Designing a minibinder against an MbcA/ParS/Xre antitoxin

The target is an MbcA/ParS/Xre antitoxin family protein from Burkholderiales.

Target sequence: MAVAAKKPAAKRTRSGARRAAPPALGKRAAIAYDPRLDIGEFAQKVRTANPMQLIETEREGVKGRLVKDLAVRMDIPAVRFYRILGVSKATVESKAAGGRTISGAGGQRTLAMVQLLGMVQEMLDRSTSPEAKGFDAAKWLGAWIERPQPALGGHAPAAFLDTPTGFEIVSKVLGALESGSYQ

Starting binder: MARRLSRRRQAELSEEFEPEFFEVFLAAVDRLLPEEESRRDAERVIEEVEDPETAALMLLLLVIRYERARRQ

Predicted starting complex, target first:
């Protein structure tokens, strides 16, 4: 066989030289949750992350501590919250205690929930008014995902957060609140 | 409809809300109902949105929208 590998076409004859250098801090590192900081700061980091950071975060998973802290901040009973995410209490406790991550579907659903939180925060960040700054987005979201929505055929958003398509639909319903198109 | 919610209506609504969201709801109503330009939109949210905490958020978002529009 021809070992010559037929000298593959030089990459620079296509677009290699035209690619912008990756930012030193914008490489594909997963987004780490810091439990010493407000969870809303993590939500903002996720909201503004580039796609490669999100992919790496999905692959690496989210800290078990994040799941616990998110349930507290959203004011959802822990058992209920773990059921929504499809993770066992034993897994969450073990991963949190060891500073380890939950990957797979449970991790992805946790990250999707953080993305919904970031969406609410972004809508409110358009104002510096005391009411917007003082609005407890996490607690509101925790209640909202459990409430039946006409736009969801009378089902609660939580029932749809088990798939990426469900997440997209819930995100659109949430976004419609800003436009005044309540359904 | 009144430019402000009646005392009786406020008492009824306070039973439906978590307290912190009710404060946001009242503050937003007080900013929106007196202003002719925002009154109709605010009234629709109050009348049509069954979930009180969602109504509070939607009214707050209306405050933000109308404040930005008034600046230009």
């Amino acid at each position: 066989m021809a070992v010559a590998a037929k000298k593959p076409a030089a990459k620079r004859t296509r677009s290699g030289a035209r690619r912008a250098a990756p930012p030193a801090l914008g490489k594909r590192a997963a987004i780490a949750y810091d439990p010493r900081l407000d969870i809303g700061e993590f939500a903002q980091k996720v909201r503004t992350a580039n796609p490669m950071q999100l992919i790496e975060t999905e692959r690496e998973g989210v800290k078990g501590r994040l799941v616990k802290d998110l349930a507290v901040r959203m004011d959802i009973p822990a058992v209920r919250f773990y059921r929504i995410l499809g993770v066992s209490k034993a897994t969450v406790e073990s991963k949190a205690a060891g500073g380890r991550t939950i990957s797979g579907a449970g991790g992805q659903r946790t990250l999707a929930m953080v993305q919904l939180l970031g969406m609410v925060q972004e809508m409110l960040d358009r104002s510096t008014s005391p009411e917007a700054k003082g609005f407890d987005a996490a607690k509101w979201l925790g209640a909202w995902i459990e409430r039946p929505q006409p736009a969801l055929g009378g089902h609660a958003p939580a029932a749809f957060l088990d798939t990426p398509t469900g997440f997209e639909i819930v995100s659109k319903v949430l976004g419609a609140l800003e436009s005044g198109s309540y359904q | 409809m009144a430019r402000r919610l009646s005392r009786r209506r406020q008492a009824e609504l306070s039973e439906e809300f978590e307290p912190e969201f009710f404060e946001v709801f009242l503050a937003a109503v007080d900013r929106l109902l007196p202003e002719e330009e925002s009154r109709r939109d605010a009234e629709r949210v109050i009348e049509e949105v069954e979930d009180p905490e969602t109504a509070a958020l939607m009214l707050l978002l209306l405050v933000i929208r109308y404040e930005r529009a008034r600046r230009q």

All structures and binding effects here are computed predictions, not measurements.

The first design changes the binder's glutamate 53 to alanine and isoleucine 64 to valine. The glutamate forms a salt bridge with target Arg147, and the isoleucine touches target Leu124, Arg126 and Ser127. If only improvements make the cut, does this pair qualify?

Prediction: It qualifies; binding rises sharply, and this becomes the working design. The salt bridge goes and the valine reaches only Ser127, but binder Asp51 and Thr54 gain hydrogen bonds to target Gln149, and Thr54 also to target Trp144. The small alanine may let its neighbors settle closer.

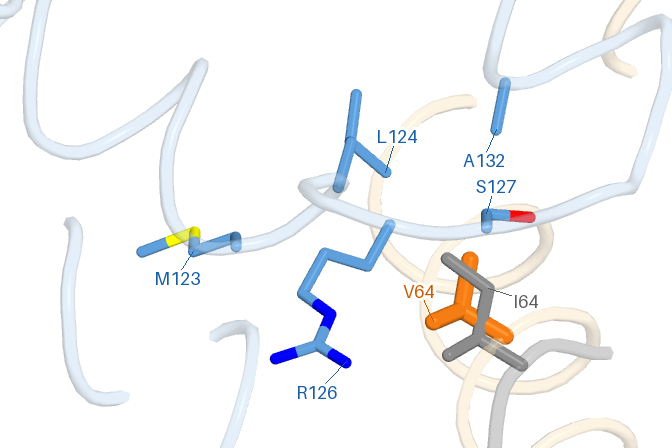
Isoleucine 64 (old, gray) to valine (new, orange), with target residues including Leu124, Arg126 and Ser127 in blue. Here and below, any dashes link polar atoms that lie close in one sampled model; some don't hold up in repeat predictions, and the text doesn't count them.

Next come glutamate 16 to tryptophan, glutamate 18 to asparagine and arginine 68 to isoleucine. The glutamates pair with target Arg147 and Lys139 respectively, and the arginine hydrogen-bonds to target Asp125's backbone. Would you keep these edits or drop them?

Prediction: Keep them; binding improves, making this the working design. The binder shifts, laying the tryptophan against target Phe135, Lys139, Trp140 and Ala143, and the isoleucine against target Arg126. Binder Trp16 and Asn18 form backbone hydrogen bonds with target Asp136 and Gly134 respectively. Extra packing and backbone pairing plausibly both contribute.

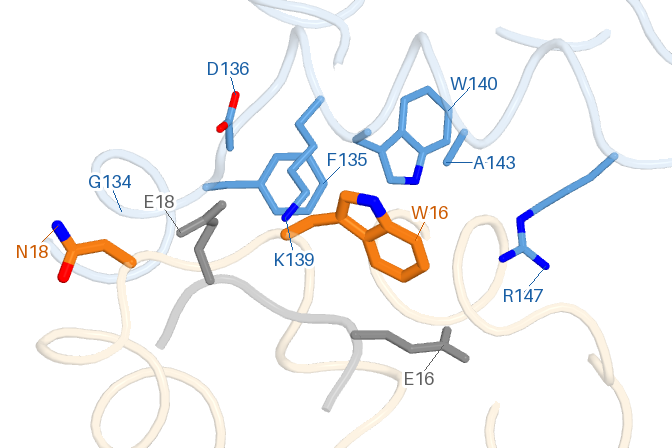
Glutamate 16 to tryptophan and glutamate 18 to asparagine near target Gly134, Phe135 and Trp140, with the old binder overlaid on the new pose.

Now change tryptophan 16 to phenylalanine, phenylalanine 25 to leucine and methionine 58 to arginine. The tryptophan covers the patch just described, binder Phe25 grazes target Glu131, and the methionine rests on target Leu177 and Tyr182. Does this favor binding or disfavor it?

Prediction: It strongly disfavors it, so the edits go. The arginine retains the methionine's partners, but the smaller ring at 16 loses target Phe135 and Lys139, which may be part of the cost.

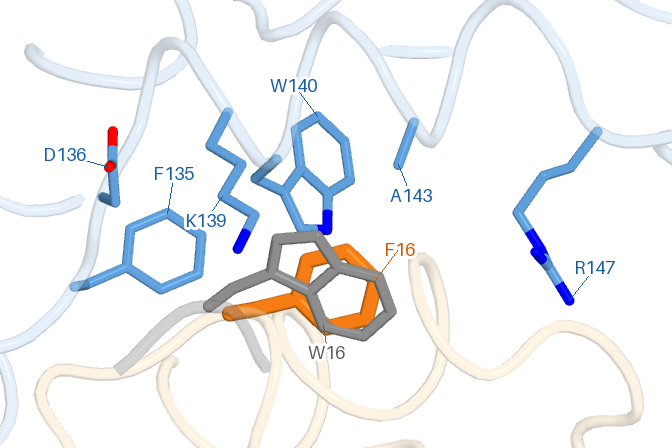
Tryptophan 16 to phenylalanine beside target Phe135, Lys139 and Trp140.

Binder Glu15 hydrogen-bonds through its backbone to target Lys139. Up, down or flat: where does glutamate 15 to aspartate send binding?

Prediction: Flat, so the working design stands. The bond survives, presumably because it doesn't depend on side-chain length.

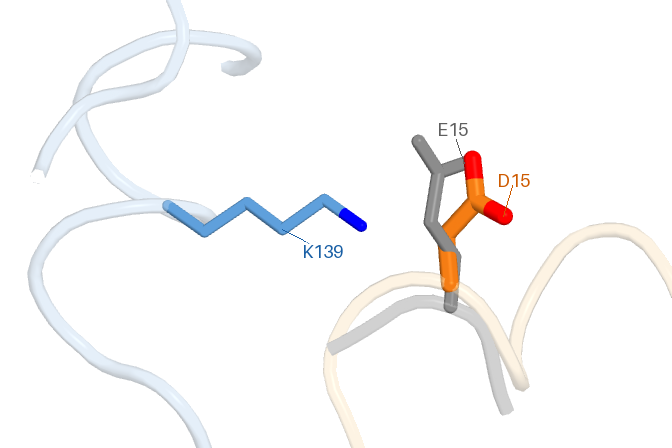
Glutamate 15 to aspartate beside target Lys139.

Binder Phe17, in a loop, leans on target Phe135, while binder Arg65 brushes target Glu178 and Ser179. How does phenylalanine 17 to methionine plus arginine 65 to lysine compare with the working design?

Prediction: It falls short. The methionine still meets Phe135, but the lysine has no lasting contact, and binder Trp16 and Asn18 lose their backbone bonds to the target. A flexible chain may brace this loop less well than a ring.

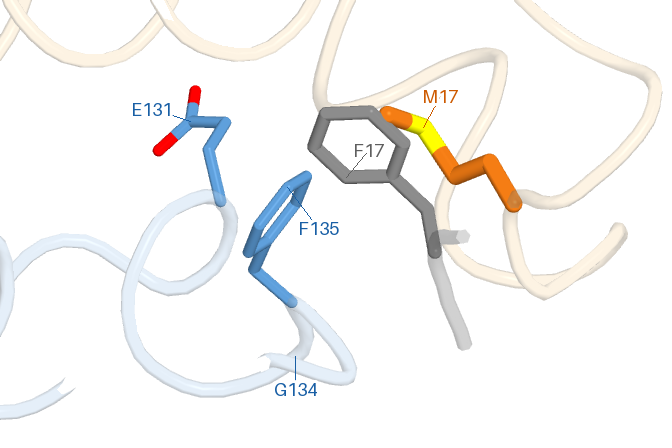
Phenylalanine 17 to methionine near target Gly134 and Phe135.

The next design combines arginine 44 to histidine, aspartate 51 to alanine and leucine 61 to lysine. The arginine skims target Tyr182, the aspartate pairs with target Arg147, and the leucine lies against target Met123 and Glu178. What happens to affinity?

Prediction: It drops steeply, and the edits are discarded. The histidine and alanine make no stable contact, while the lysine keeps the leucine's neighbors. Losing a salt bridge and putting charge beside Met123 could both hurt.

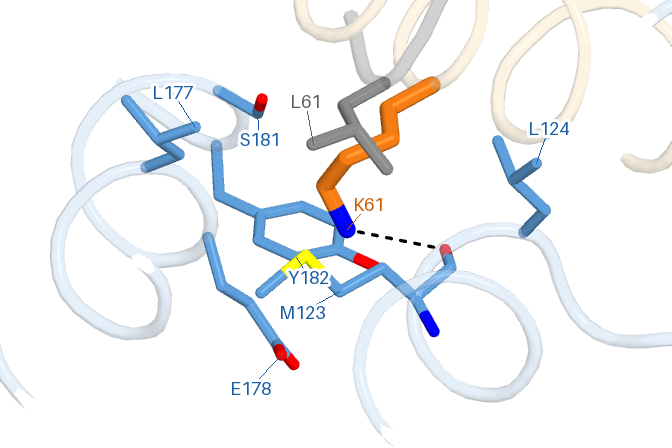
Leucine 61 to lysine near target Met123 and Glu178.

Binder Phe25 grazes target Glu131, and binder Leu60 nestles among target Leu124, Glu131, Ala132 and Phe135. Does phenylalanine 25 to leucine with leucine 60 to lysine qualify as an improvement?

Prediction: It doesn't; binding falls sharply. The lysine hydrogen-bonds to the backbone of target Ala132 and Lys133, but binder Trp16 loses its hold on target Phe135 and Asp136. Those bonds probably cannot repay burying a charge in a largely oily site.

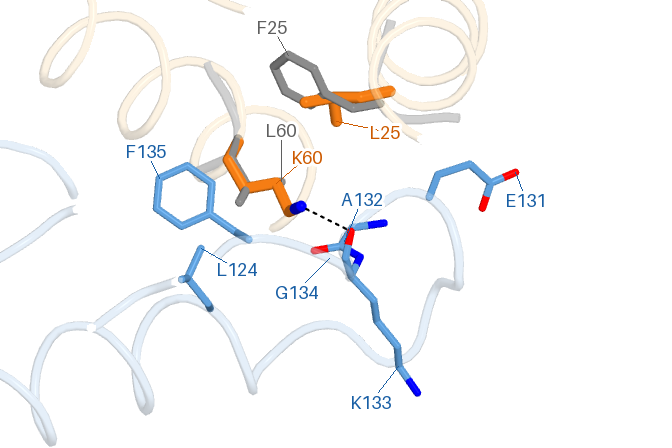
Leucine 60 to lysine and phenylalanine 25 to leucine near target Leu124, Glu131 and Phe135.

Binder Glu48, in the third helix, has no consistent contact with the target. Would you keep or drop glutamate 48 to arginine?

Prediction: Drop it; binding suffers badly. The arginine finds no partner either, so the contacts don't explain this result.

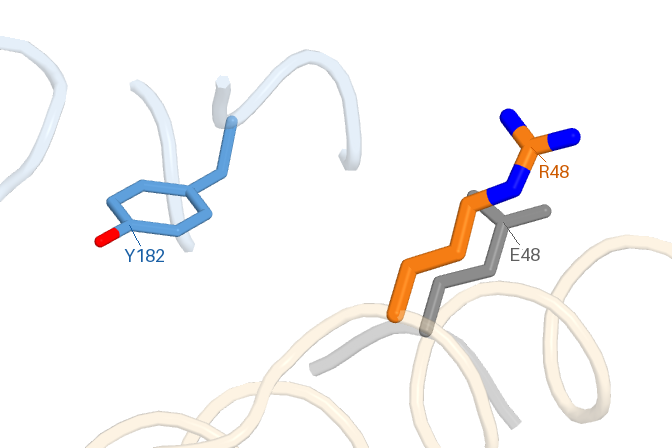
Glutamate 48 to arginine, with target Tyr182.

Binder Ala28 touches target Glu131, and binder Leu61 touches target Met123 and Glu178. Does alanine 28 to valine with leucine 61 to methionine favor binding or disfavor it?

Prediction: It disfavors it heavily, and neither edit stays. The methionine keeps the same partners, but binder positions 28 and 63 part from Glu131. The altered shapes may disturb how the helices sit.

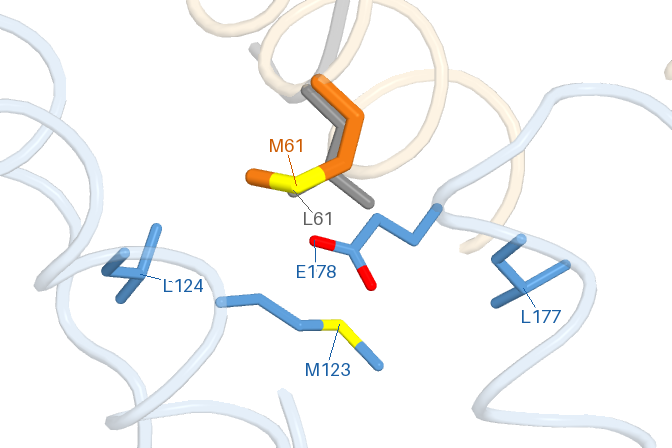
Leucine 61 to methionine near target Met123 and Glu178.

Binder Val64, in the fourth helix, touches only target Ser127. With valine 64 to isoleucine, is binding up, down or flat?

Prediction: Up, and this becomes the working design. The restored isoleucine again reaches target Leu124 and Arg126, its extra carbon apparently filling space that valine leaves open. This hints that the first design gained despite its valine.

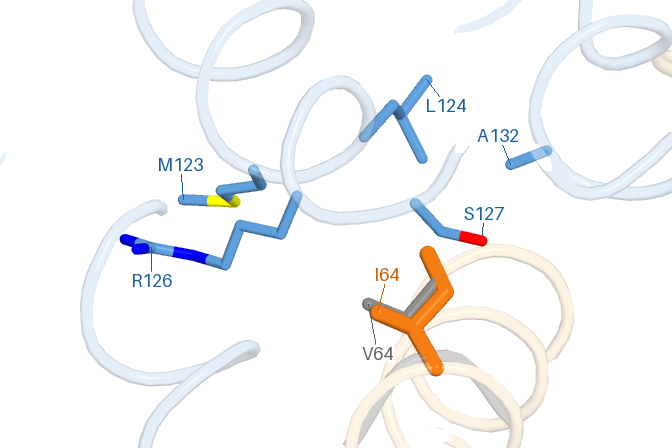
Valine 64 to isoleucine near target Leu124, Arg126 and Ser127.

Now take phenylalanine 17 to tyrosine, leucine 61 to phenylalanine and isoleucine 64 to arginine. On the target, the old residues touch, in turn, Phe135; Met123 and Glu178; and Leu124, Arg126 and Ser127. How does this compare with the working design?

Prediction: It falls far short. The tyrosine hydrogen-bonds to target Glu131's backbone, the new phenylalanine reaches target Leu177, and the arginine forms a salt bridge with Glu178. However, the arginine also leaves Leu124 and sits near positively charged Arg126, which may outweigh those additions.

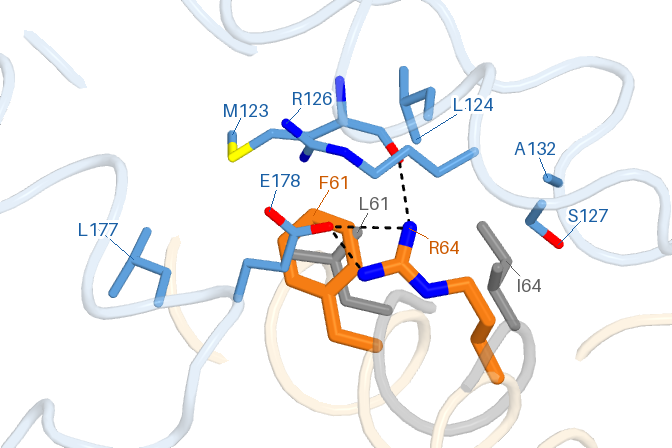
Isoleucine 64 to arginine and leucine 61 to phenylalanine near target Met123, Arg126 and Glu178.

The ring of binder Phe17 rests on target Phe135. What does phenylalanine 17 to valine alone do to affinity?

Prediction: It lowers it greatly, so phenylalanine stays. The valine makes no lasting contact, and binder Trp16 loses target Phe135 and Asp136 while binder Phe21 moves onto them. Valine seems too short to anchor the loop.

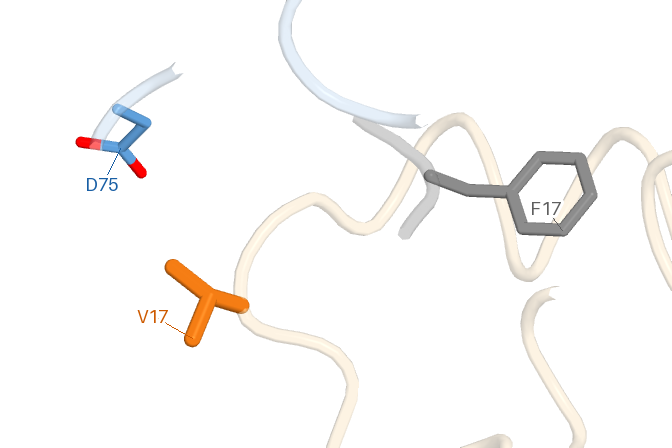
Phenylalanine 17 to valine, with target Asp75 and the old binder overlaid on the new pose.

Binder Met58 lies across target Leu177 and Tyr182. If only gains count, does methionine 58 to lysine qualify?

Prediction: It doesn't; binding is flat, and methionine stays. The lysine touches the same residues, probably using its hydrocarbon stem while its charge remains in water.

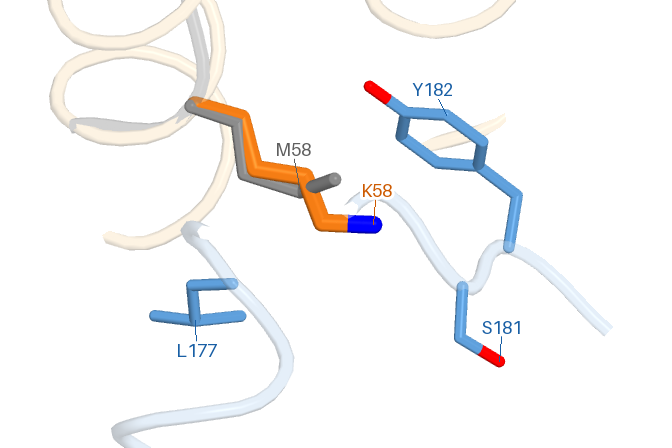
Methionine 58 to lysine beside target Leu177 and Tyr182.

Back at the loop's contact with target Phe135, would you keep or drop phenylalanine 17 to arginine?

Prediction: Drop it; binding suffers severely. The arginine finds no stable partner, and binder Glu15 and Trp16 lose their backbone bonds to the target. Length alone apparently cannot replace a nonpolar ring.

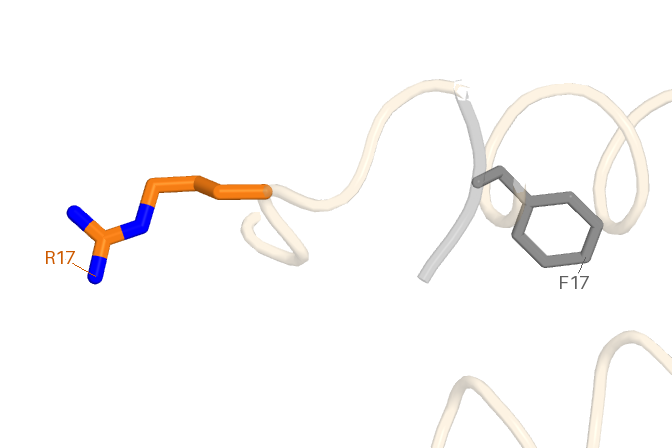
Phenylalanine 17 to arginine, with the old binder overlaid on the new pose.

Another design changes phenylalanine 25 to methionine, alanine 53 to valine and leucine 60 to phenylalanine. Binder Phe25 skims target Glu131, the alanine meets target Trp140 and Trp144, and the leucine sits by target Leu124 and Phe135. Is binding favored or disfavored?

Prediction: Strongly disfavored, so the working design stands. The valine adds contacts with target Ala143 and Arg147, and the new ring keeps the leucine's partners, but binder Glu15 and Trp16 lose their backbone bonds to the target. Added bulk may pry that stretch away.

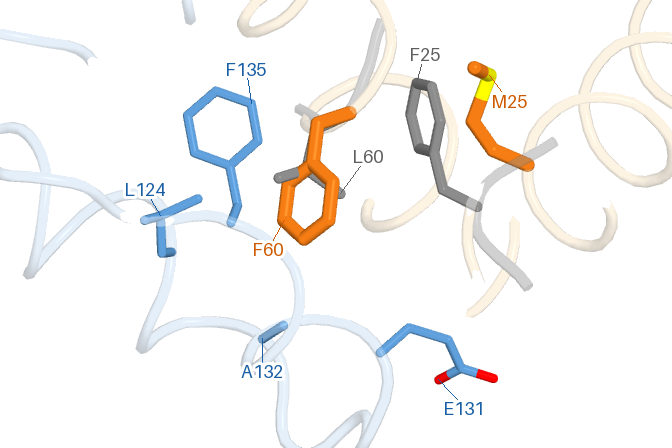
Leucine 60 to phenylalanine and phenylalanine 25 to methionine near target Leu124, Glu131 and Phe135.

Binder Glu15 bonds to target Lys139, and binder Leu57 touches target Phe135 and Trp140. Up, down or flat: what follows from glutamate 15 to lysine with leucine 57 to phenylalanine?

Prediction: Binding goes down, and both edits are set aside. The ring additionally reaches target Val120, Met123, Leu124 and Leu177, while the lysine lands near target Arg147. Crowding or charge repulsion could be responsible.

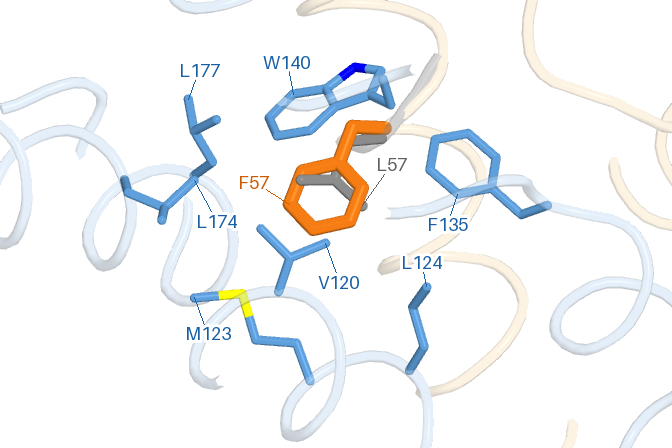
Leucine 57 to phenylalanine among target Leu124, Phe135, Trp140 and Leu177.

Consider phenylalanine 25 to methionine, alanine 28 to leucine and leucine 60 to phenylalanine. The first two positions brush target Glu131, while binder Leu60 contacts target Leu124, Glu131, Ala132 and Phe135. How does this compare with the working design?

Prediction: It falls far below it. The new ring loses Glu131 and Phe135. Both designs with phenylalanine at 60 fare poorly, suggesting it is too bulky, though both also carry methionine at 25.

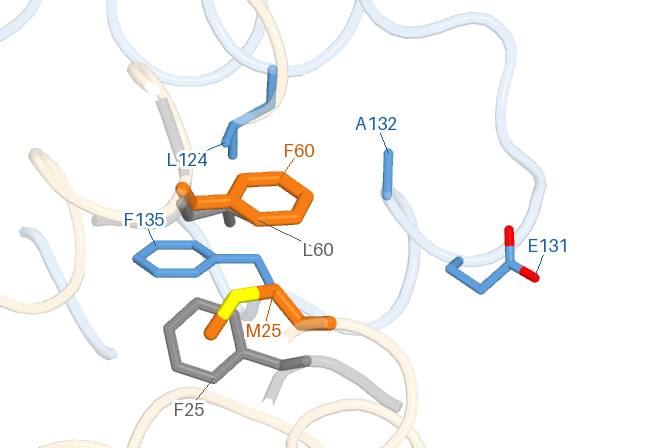
Leucine 60 to phenylalanine and phenylalanine 25 to methionine beside target Leu124, Glu131, Ala132 and Phe135.

The best design overall carries glutamate 16 to tryptophan, glutamate 18 to asparagine, glutamate 53 to alanine and arginine 68 to isoleucine. It is predicted to bind far better than the start, with a confidently modeled interface.

Final binder: MARRLSRRRQAELSEWFNPEFFEVFLAAVDRLLPEEESRRDAERVIEEVEDPATAALMLLLLVIRYEIARRQ

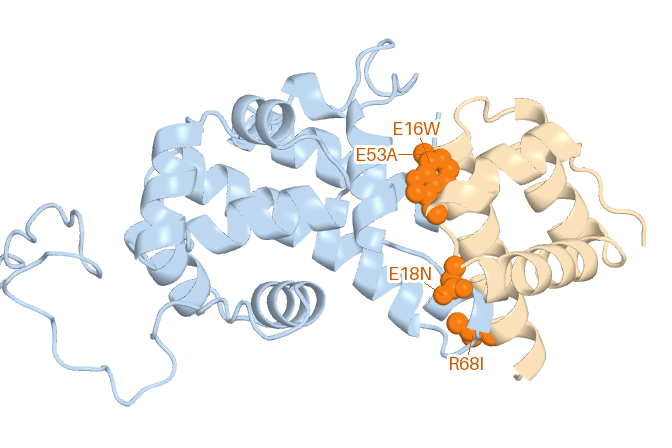
The final complex, with the target pale blue, the binder pale orange and side chains that differ from the start as orange spheres.

Against this target, the predictions favor a fourth helix lined with medium-sized nonpolar side chains. Binder Leu57, Leu60, Leu61 and Ile64 cover the patch around target Met123, Leu124, Phe135 and Trp140, with isoleucine preferred to valine at 64. They also favor aromatic residues at binder positions 16 and 17 against target Phe135, alongside backbone bonds to target Gly134 and Asp136. Single edits support phenylalanine at 17, while the evidence for tryptophan at 16 comes from combined edits. So does the case for a small residue at 53, near binder Asp51 and Thr54 and their polar bonds to target Trp144, Arg147 and Gln149.

The modeled binder tolerates aspartate at 15 and lysine at 58. The predictions argue against valine or arginine at 17, arginine at 48 and, less certainly because the edits come bundled, charge at 60, 61 or 64 and large rings at 57, 60 or 61.